An arginine on one of the target's strands stands out in a site rich in glutamates and aromatic rings. The target is a Nudix hydrolase domain-containing protein from Halalkalibacterium halodurans, and the binder is a 90-residue minibinder. Binding was never measured: every structure and outcome here is a computed prediction.

Target sequence: MRTRIRAAGVAIHNDCILLHRCLDFWVLPGGEVERESSADALVRECSEELGLPARVGRLLWIVENFFDYEGELEQSIEFYYELSFPQHAEIYKQSEIQGYEHEGDEPLLFIWQPLEQLEEITILPECLPSRLKACQHGLPQQIEHIVNNQPE

Starting binder: MKKKLRRISKSEFLKIPGSGKVLKRAEKYVGNTDVEPLYYRELSKYNVFIFKDLKTGKRFLIEDAKFYGLPKINDNLKDVEEYIKKYKEK

Predicted complex (target, then binder):
């Protein structure tokens, strides 16, 4: 049994989405929800990883995500929110951002990826790239519940 | 650097969430079940496990993201040894 809760944010600026690198793939900024609400977890993770006060807006997606590796099933329940930072924050002026926490010996790497170029990198979970691309025309108005990789 | 590389037993390893996936990856890498978990280090976005291939005596490192993705192996012996020296608990 492995069910965990994640909170993450959709920060869009100049038709680019903020992503951070995890090993050989990219994910939305965020982290594990502890003894706190998912919105508070996202604020905390932004403070820890980027050193920035975050504004958490509307809940956009709730994802039930399943990862099965040769019979070892894991699950996460994931809350995705609108995310923004203070209007003049340096993060909006940089194409690549080094975070405060480390991935091995290097700081976490964040990038602004053009929404037109999401296919050039691996973004997980797999249900996100199409939805992120659709955000070129505005964020969703209704919460969507998504089941990704449901086991048989 | 706040979290250290901690020596673990097999019983401790099996209690770590997601360890089954990591064990399957280690066994697949060596081609049999003769692997021994040695060290564990928890990071914010992923976990690091170091195993010993019991048939060759060689050590290898597995990085496993806490969410998504497949476990990633580093089997460069120099890199693994330097990693242990740098992060090992005293």
């Amino acid at each position: 049994m492995r069910t965990r809760i994640r909170a993450a944010g959709v920060a869009i600026h100049n038709d680019c989405i903020l992503l951070h690198r995890c090993l050989d793939f990219w994910v939305l900024p965020g982290g594990e929800v502890e003894r706190e609400s998912s919105a508070d977890a996202l604020v905390r993770e932004c403070s820890e990883e980027l050193g920035l006060p975050a504004r958490v807006g509307r809940l956009l997606w709730i994802v039930e995500n399943f990862f099965d590796y040769e019979g070892e099933l894991e699950q996460s329940i994931e809350f995705y929110y609108e995310l923004s930072f203070p209007q003049h924050a340096e993060i909006y002026k940089q194409s690549e951002i080094q975070g405060y926490e480390h991935e091995g010996d290097e700081p976490l790497l964040f990038i602004w990826q053009p929404l037109e170029q999401l296919e050039e990198i691996t973004i997980l979970p797999e249900c996100l790239p199409s939805r992120l691309k659709a955000c070129q025309h505005g964020l969703p108005q209704q919460i969507e519940h998504i089941v990704n990789n449901q086991p048989e | 650097m706040k979290k250290k590389l901690r020596r673990i037993s097999k019983s401790e390893f099996l209690k770590i969430p997601g360890s089954g996936k990591v064990l399957k990856r280690a066994e697949k890498y060596v081609g049999n079940t003769d692997v021994e978990p040695l060290y564990y280090r928890e990071l914010s976005k992923y976990n690091v496990f170091i195993f010993k291939d019991l048939k060759t005596g060689k050590r290898f490192l597995i990085e496993d993201a806490k969410f998504y993705g497949l476990p990633k192996i580093n089997d460069n012996l120099k890199d693994v040894e330097e990693y242990i020296k740098k992060y090992k608990e005293k």

Each trial makes replacements in the reference, the best binder so far.

## Trial 1

Q: What comes of changing lysine 21 to asparagine, lysine 28 to leucine and tyrosine 68 to asparagine?

A: The ranking is essentially unchanged, and the starting design remains the reference. Both lysines' salt bridges disappear, as does position 68's packing against target Arg6, Val27 and Phe67. New hydrogen bonds to target Arg2, Asn65 and Glu72 may compensate.

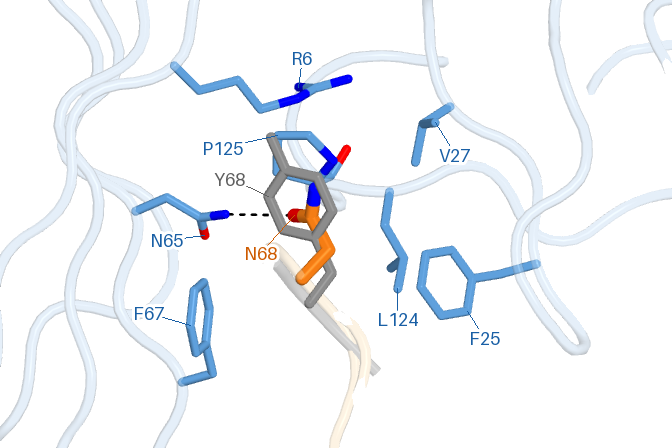
Tyrosine 68 (gray) to asparagine (orange), with target residues including Arg6, Phe25 and Asn65 in blue. Here and below, any dashes link polar atoms that lie close in one sampled model; some don't hold up in repeat predictions, and the text doesn't count them.

## Trial 2

Q: How does lysine 24 to arginine fare?

A: Predicted affinity rises, making this the reference. On the binder's second helix, lysine merely rests against target Glu72. Arginine's broad, charged tip adds a salt bridge there and a hydrogen bond to the target's Glu70 backbone, plausibly explaining the gain.

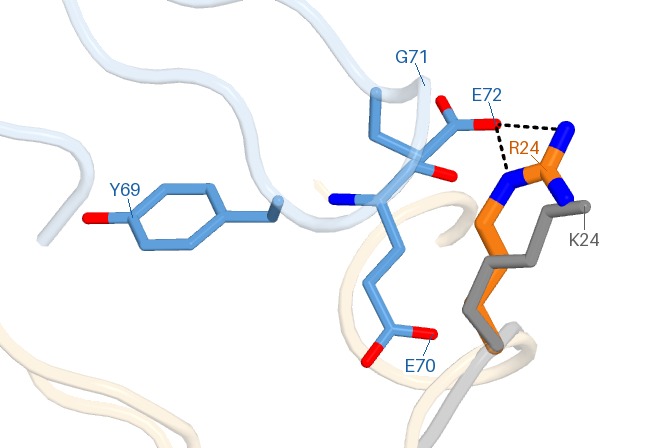
Lysine 24 to arginine, beside target Glu70 and Glu72.

## Trial 3

Q: What about arginine 24 to tyrosine with tyrosine 46 to asparagine?

A: The pair ranks far worse and is dropped. The binder cannot be placed reliably, so its new contacts are unknown. Removing Arg24's bridge to target Glu72, or Tyr46's ring from target Leu23, could contribute.

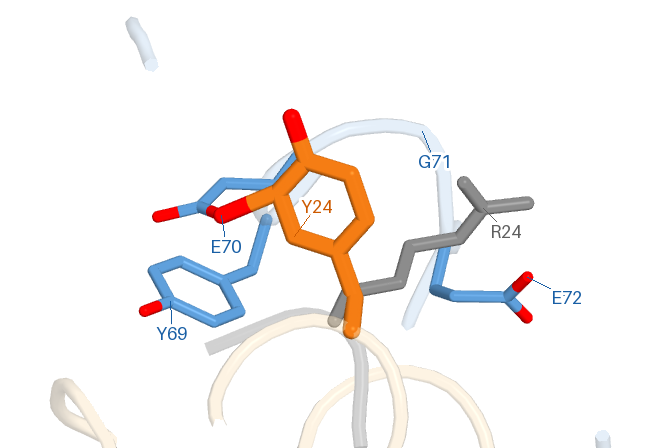
Arginine 24 to tyrosine, with target Tyr69 through Glu72.

## Trial 4

Q: Where do aspartate 53 to asparagine and leucine 70 to proline leave the design?

A: It ranks better and becomes the reference. Strand position 53 has no lasting target contact in either form. Loop residue Pro70 touches target Tyr69 as leucine did, while the binder's Gly69 backbone gains a hydrogen bond to that tyrosine. Proline may steady the loop, though neither replacement is tested alone.

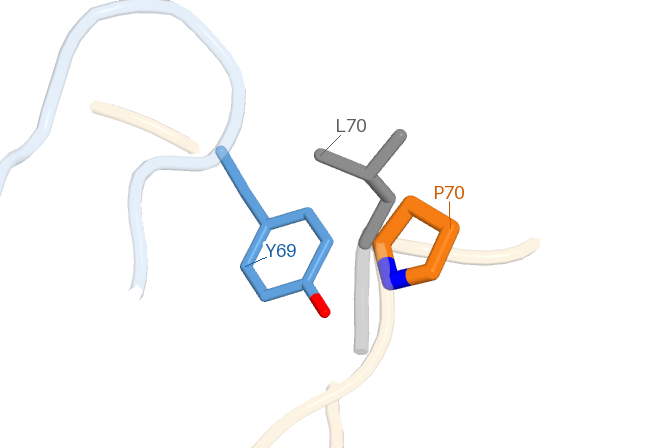
Leucine 70 to proline, beside target Tyr69.

## Trial 5

Q: What is the effect of phenylalanine 67 to glutamate?

A: A large predicted loss, so the reference stands. In this binder loop, the ring lies against target Arg4, Arg6, Glu32 and Ser76. Glutamate gains a salt bridge to Arg6 but gives up that packing, and neighboring binder Tyr68 loses contacts too. Here the charge pair apparently cannot cover the cost.

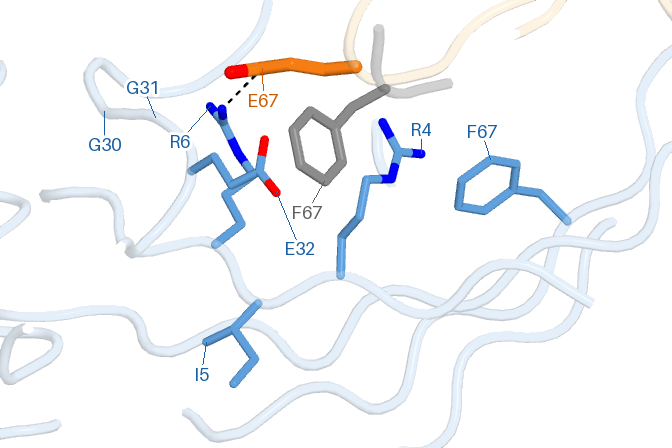
Phenylalanine 67 to glutamate, near target Arg4, Arg6 and Glu32.

## Trial 6

Q: How does alanine 65 to asparagine compare?

A: It is strongly disfavored by the calculation and discarded. Alanine, on the binder's third strand, sits against target Phe25. A larger, polar group may fit poorly there, but no dependable bound arrangement emerges to check this.

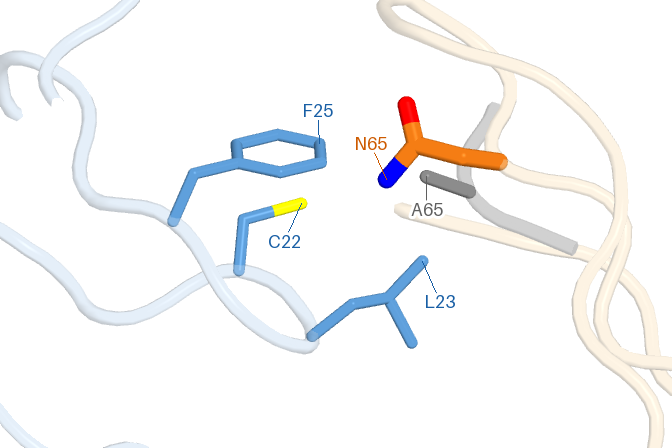
Alanine 65 to asparagine, with target Cys22, Leu23 and Phe25.

## Trial 7

Q: What follows from arginine 25 to tyrosine, tyrosine 68 to phenylalanine and tyrosine 87 to phenylalanine?

A: Predicted affinity falls, and none is kept. Without their hydroxyls, binder positions 68 and 87 lose hydrogen bonds to target Glu78 and Glu106, respectively. Position 25 shifts from target Glu70 to Tyr69, and binder Lys21 loses its bridge to target Glu74. Any of these could contribute.

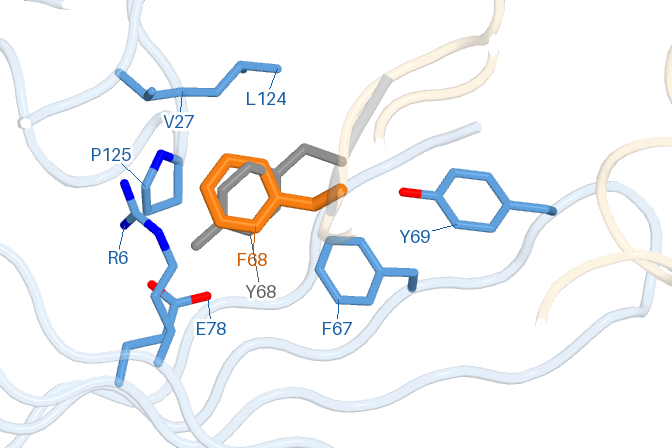
Tyrosine 68 to phenylalanine, near target Arg6, Val27 and Glu78.

## Trial 8

Q: How do glycine 69 to methionine and proline 70 to methionine rank?

A: Far worse, leaving the reference in place. Both original residues contact target Tyr69, whereas the variant's position on the target is uncertain. Glycine's backbone freedom and proline's rigidity may support a loop shape that methionines do not.

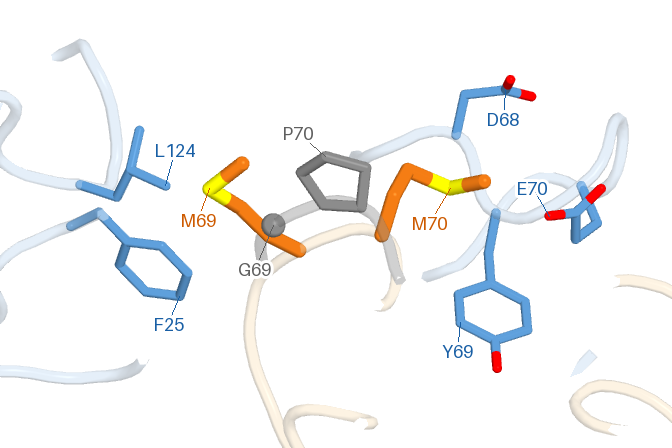
Glycine 69 and proline 70 to methionines, with target Phe25, Tyr69 and Leu124.

## Trial 9

Q: What happens with arginine 25 to alanine, phenylalanine 67 to glutamate and tyrosine 68 to alanine?

A: A predicted gain, and all three enter the reference. Binder Glu67 pairs with target Arg6 and lies against Cys22, Phe25 and Val27, the last two previously touched by binder Tyr68. Ala68 retains only target Phe67, while position 25 trades target Glu70 for Tyr69. Since glutamate alone ranks far worse in trial 5, shrinking its neighbor may give it room, although Ala25's share is unresolved.

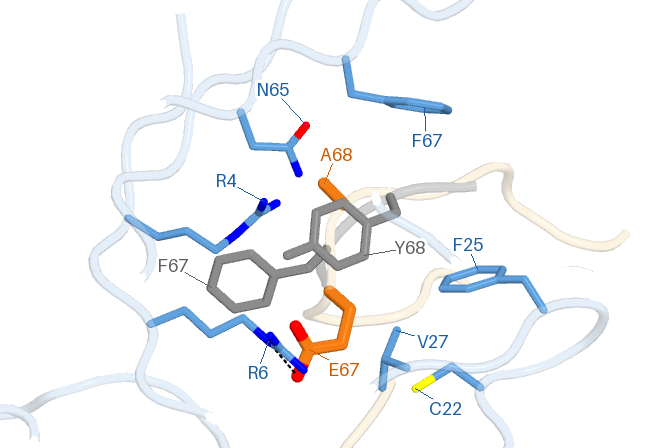
Tyrosine 68 to alanine and phenylalanine 67 to glutamate, near target Arg6, Phe25 and Val27.

## Trial 10

Q: What about lysine 21 to isoleucine with lysine 66 to glycine?

A: The design ranks worse and is set aside. Binder Ile21 preserves the helix's packing but cannot form a salt bridge with target Glu74. Loop position 66 loses its backbone hydrogen bond to target Arg4 and only grazes the surface. Either loss might matter.

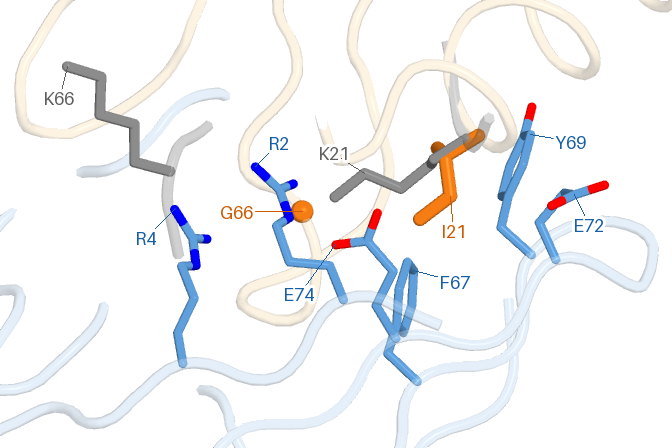
Lysine 21 to isoleucine and lysine 66 to glycine, near target Arg4, Tyr69 and Glu74.

## Trial 11

Q: How do alanine 65 to leucine and glycine 69 to arginine fare?

A: Predicted affinity falls sharply, and the reference holds. Leucine adds target Cys22 to alanine's contacts, and arginine presses on target Phe25 and Leu124, which glycine only brushes. Elsewhere, binder Lys3 loses its hold on target Glu103, suggesting that the extra bulk shifts the binder.

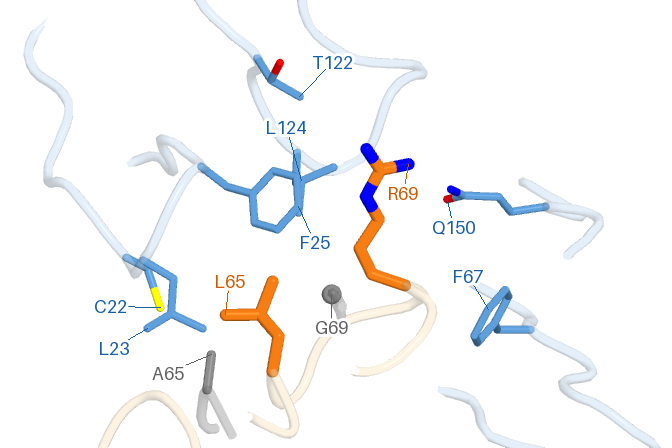
Alanine 65 to leucine and glycine 69 to arginine, near target Cys22, Phe25 and Leu124.

## Trial 12

Q: What does proline 70 to glycine do?

A: It brings a large predicted loss and is not kept. Proline now nestles against target Phe25 and Phe67, whereas glycine scarcely reaches target Phe67 and Tyr69. Lost nonpolar surface and a looser loop are likely causes.

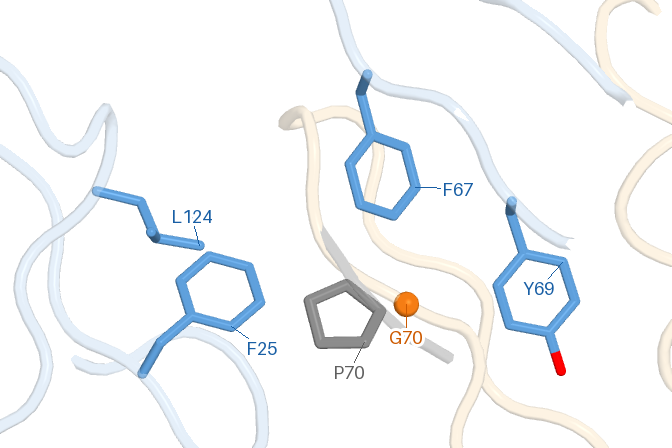
Proline 70 to glycine, near target Phe25, Phe67 and Tyr69.

## Trial 13

Q: What comes of lysine 45 to arginine with lysine 72 to tyrosine?

A: The calculation disfavors the pair, so both lysines stay. Binder loop residue Lys45 bridges target Glu45 and Glu49; arginine keeps only the second bridge and approaches the target's positive Arg6. On the fourth strand, Tyr72 forfeits a bridge to target Asp24. Poorer charge matching at either position could be responsible.

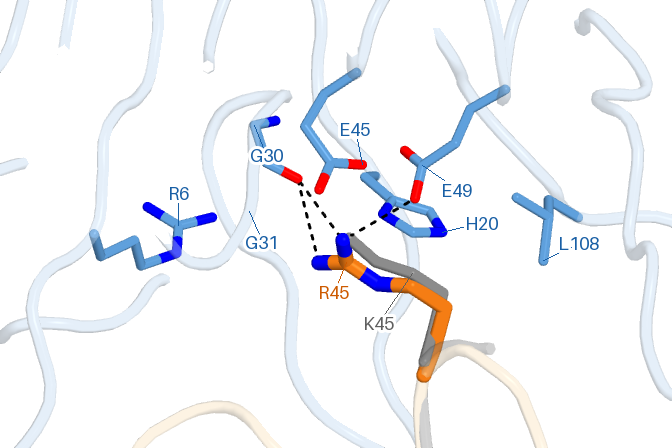
Lysine 45 to arginine, near target Arg6, Glu45 and Glu49.

## Trial 14

Q: How do proline 37 to isoleucine and tyrosine 46 to lysine compare?

A: They are favored by the calculation and join the reference. Strand position 37 has no persistent target contact before or after, and Lys46 only skims target Leu23, where tyrosine rested. Binder Pro70 picks up target Tyr69, but the contacts do not clearly explain the gain.

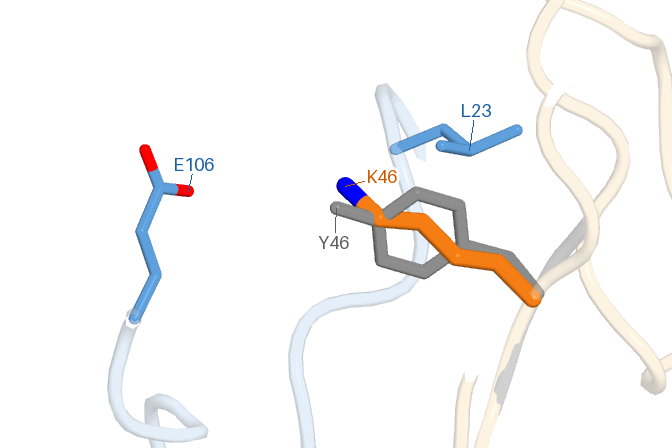
Tyrosine 46 to lysine, with target Leu23 and Glu106.

## Trial 15

Q: What is the effect of serine 44 to lysine?

A: Predicted affinity stays about level, and serine remains. In this binder loop, lysine trades a side-chain hydrogen bond with target Glu101 for bridges to target Glu45 and Glu48. Binder Lys45 loses its own bridge to Glu45, so the changes may cancel.

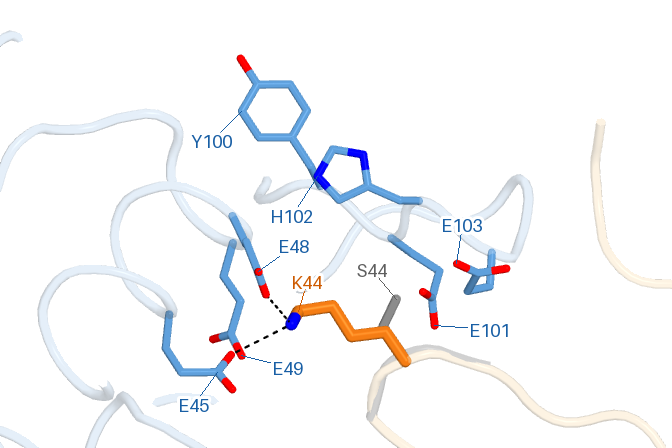
Serine 44 to lysine, near target Glu45, Glu48 and Glu101.

## What the predictions favor

The best design is that of trial 14, which also carries the replacements of trials 2, 4 and 9 and ranks far better than the start.

Final binder: MKKKLRRISKSEFLKIPGSGKVLRAAEKYVGNTDVEILYYRELSKKNVFIFKNLKTGKRFLIEDAKEAGPPKINDNLKDVEEYIKKYKEK

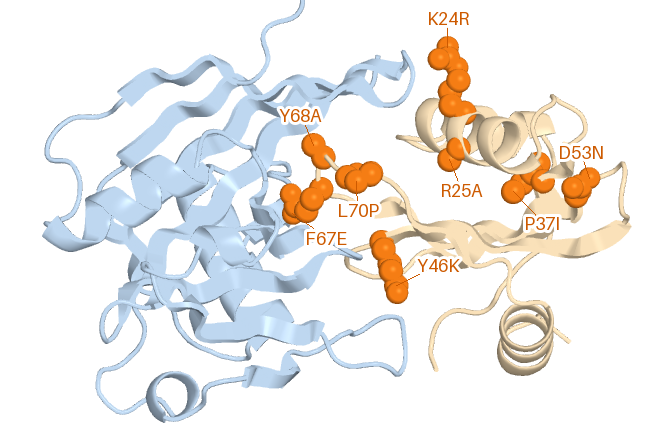
The final complex, with the target pale blue, the binder pale orange and side chains that differ from the start as orange spheres.

The predictions favor positive binder side chains facing the target's acids: Lys21 at Glu74, Arg24 at Glu72, Lys45 at Glu45 and Glu49, Lys72 at Asp24, and Lys3 at Glu103. Of these, only Arg24's benefit is isolated by a single replacement.

Against target Phe25, Phe67 and Tyr69, they favor compact binder residues: alanines at 25, 65 and 68, glycine at 69 and proline at 70. Binder Glu67 suits target Arg6 when accompanied by Ala25 and Ala68. By these calculations, the things to avoid are introducing that glutamate alone, adding bulk around binder positions 65 and 69, removing Pro70, and giving up established salt bridges without compensation.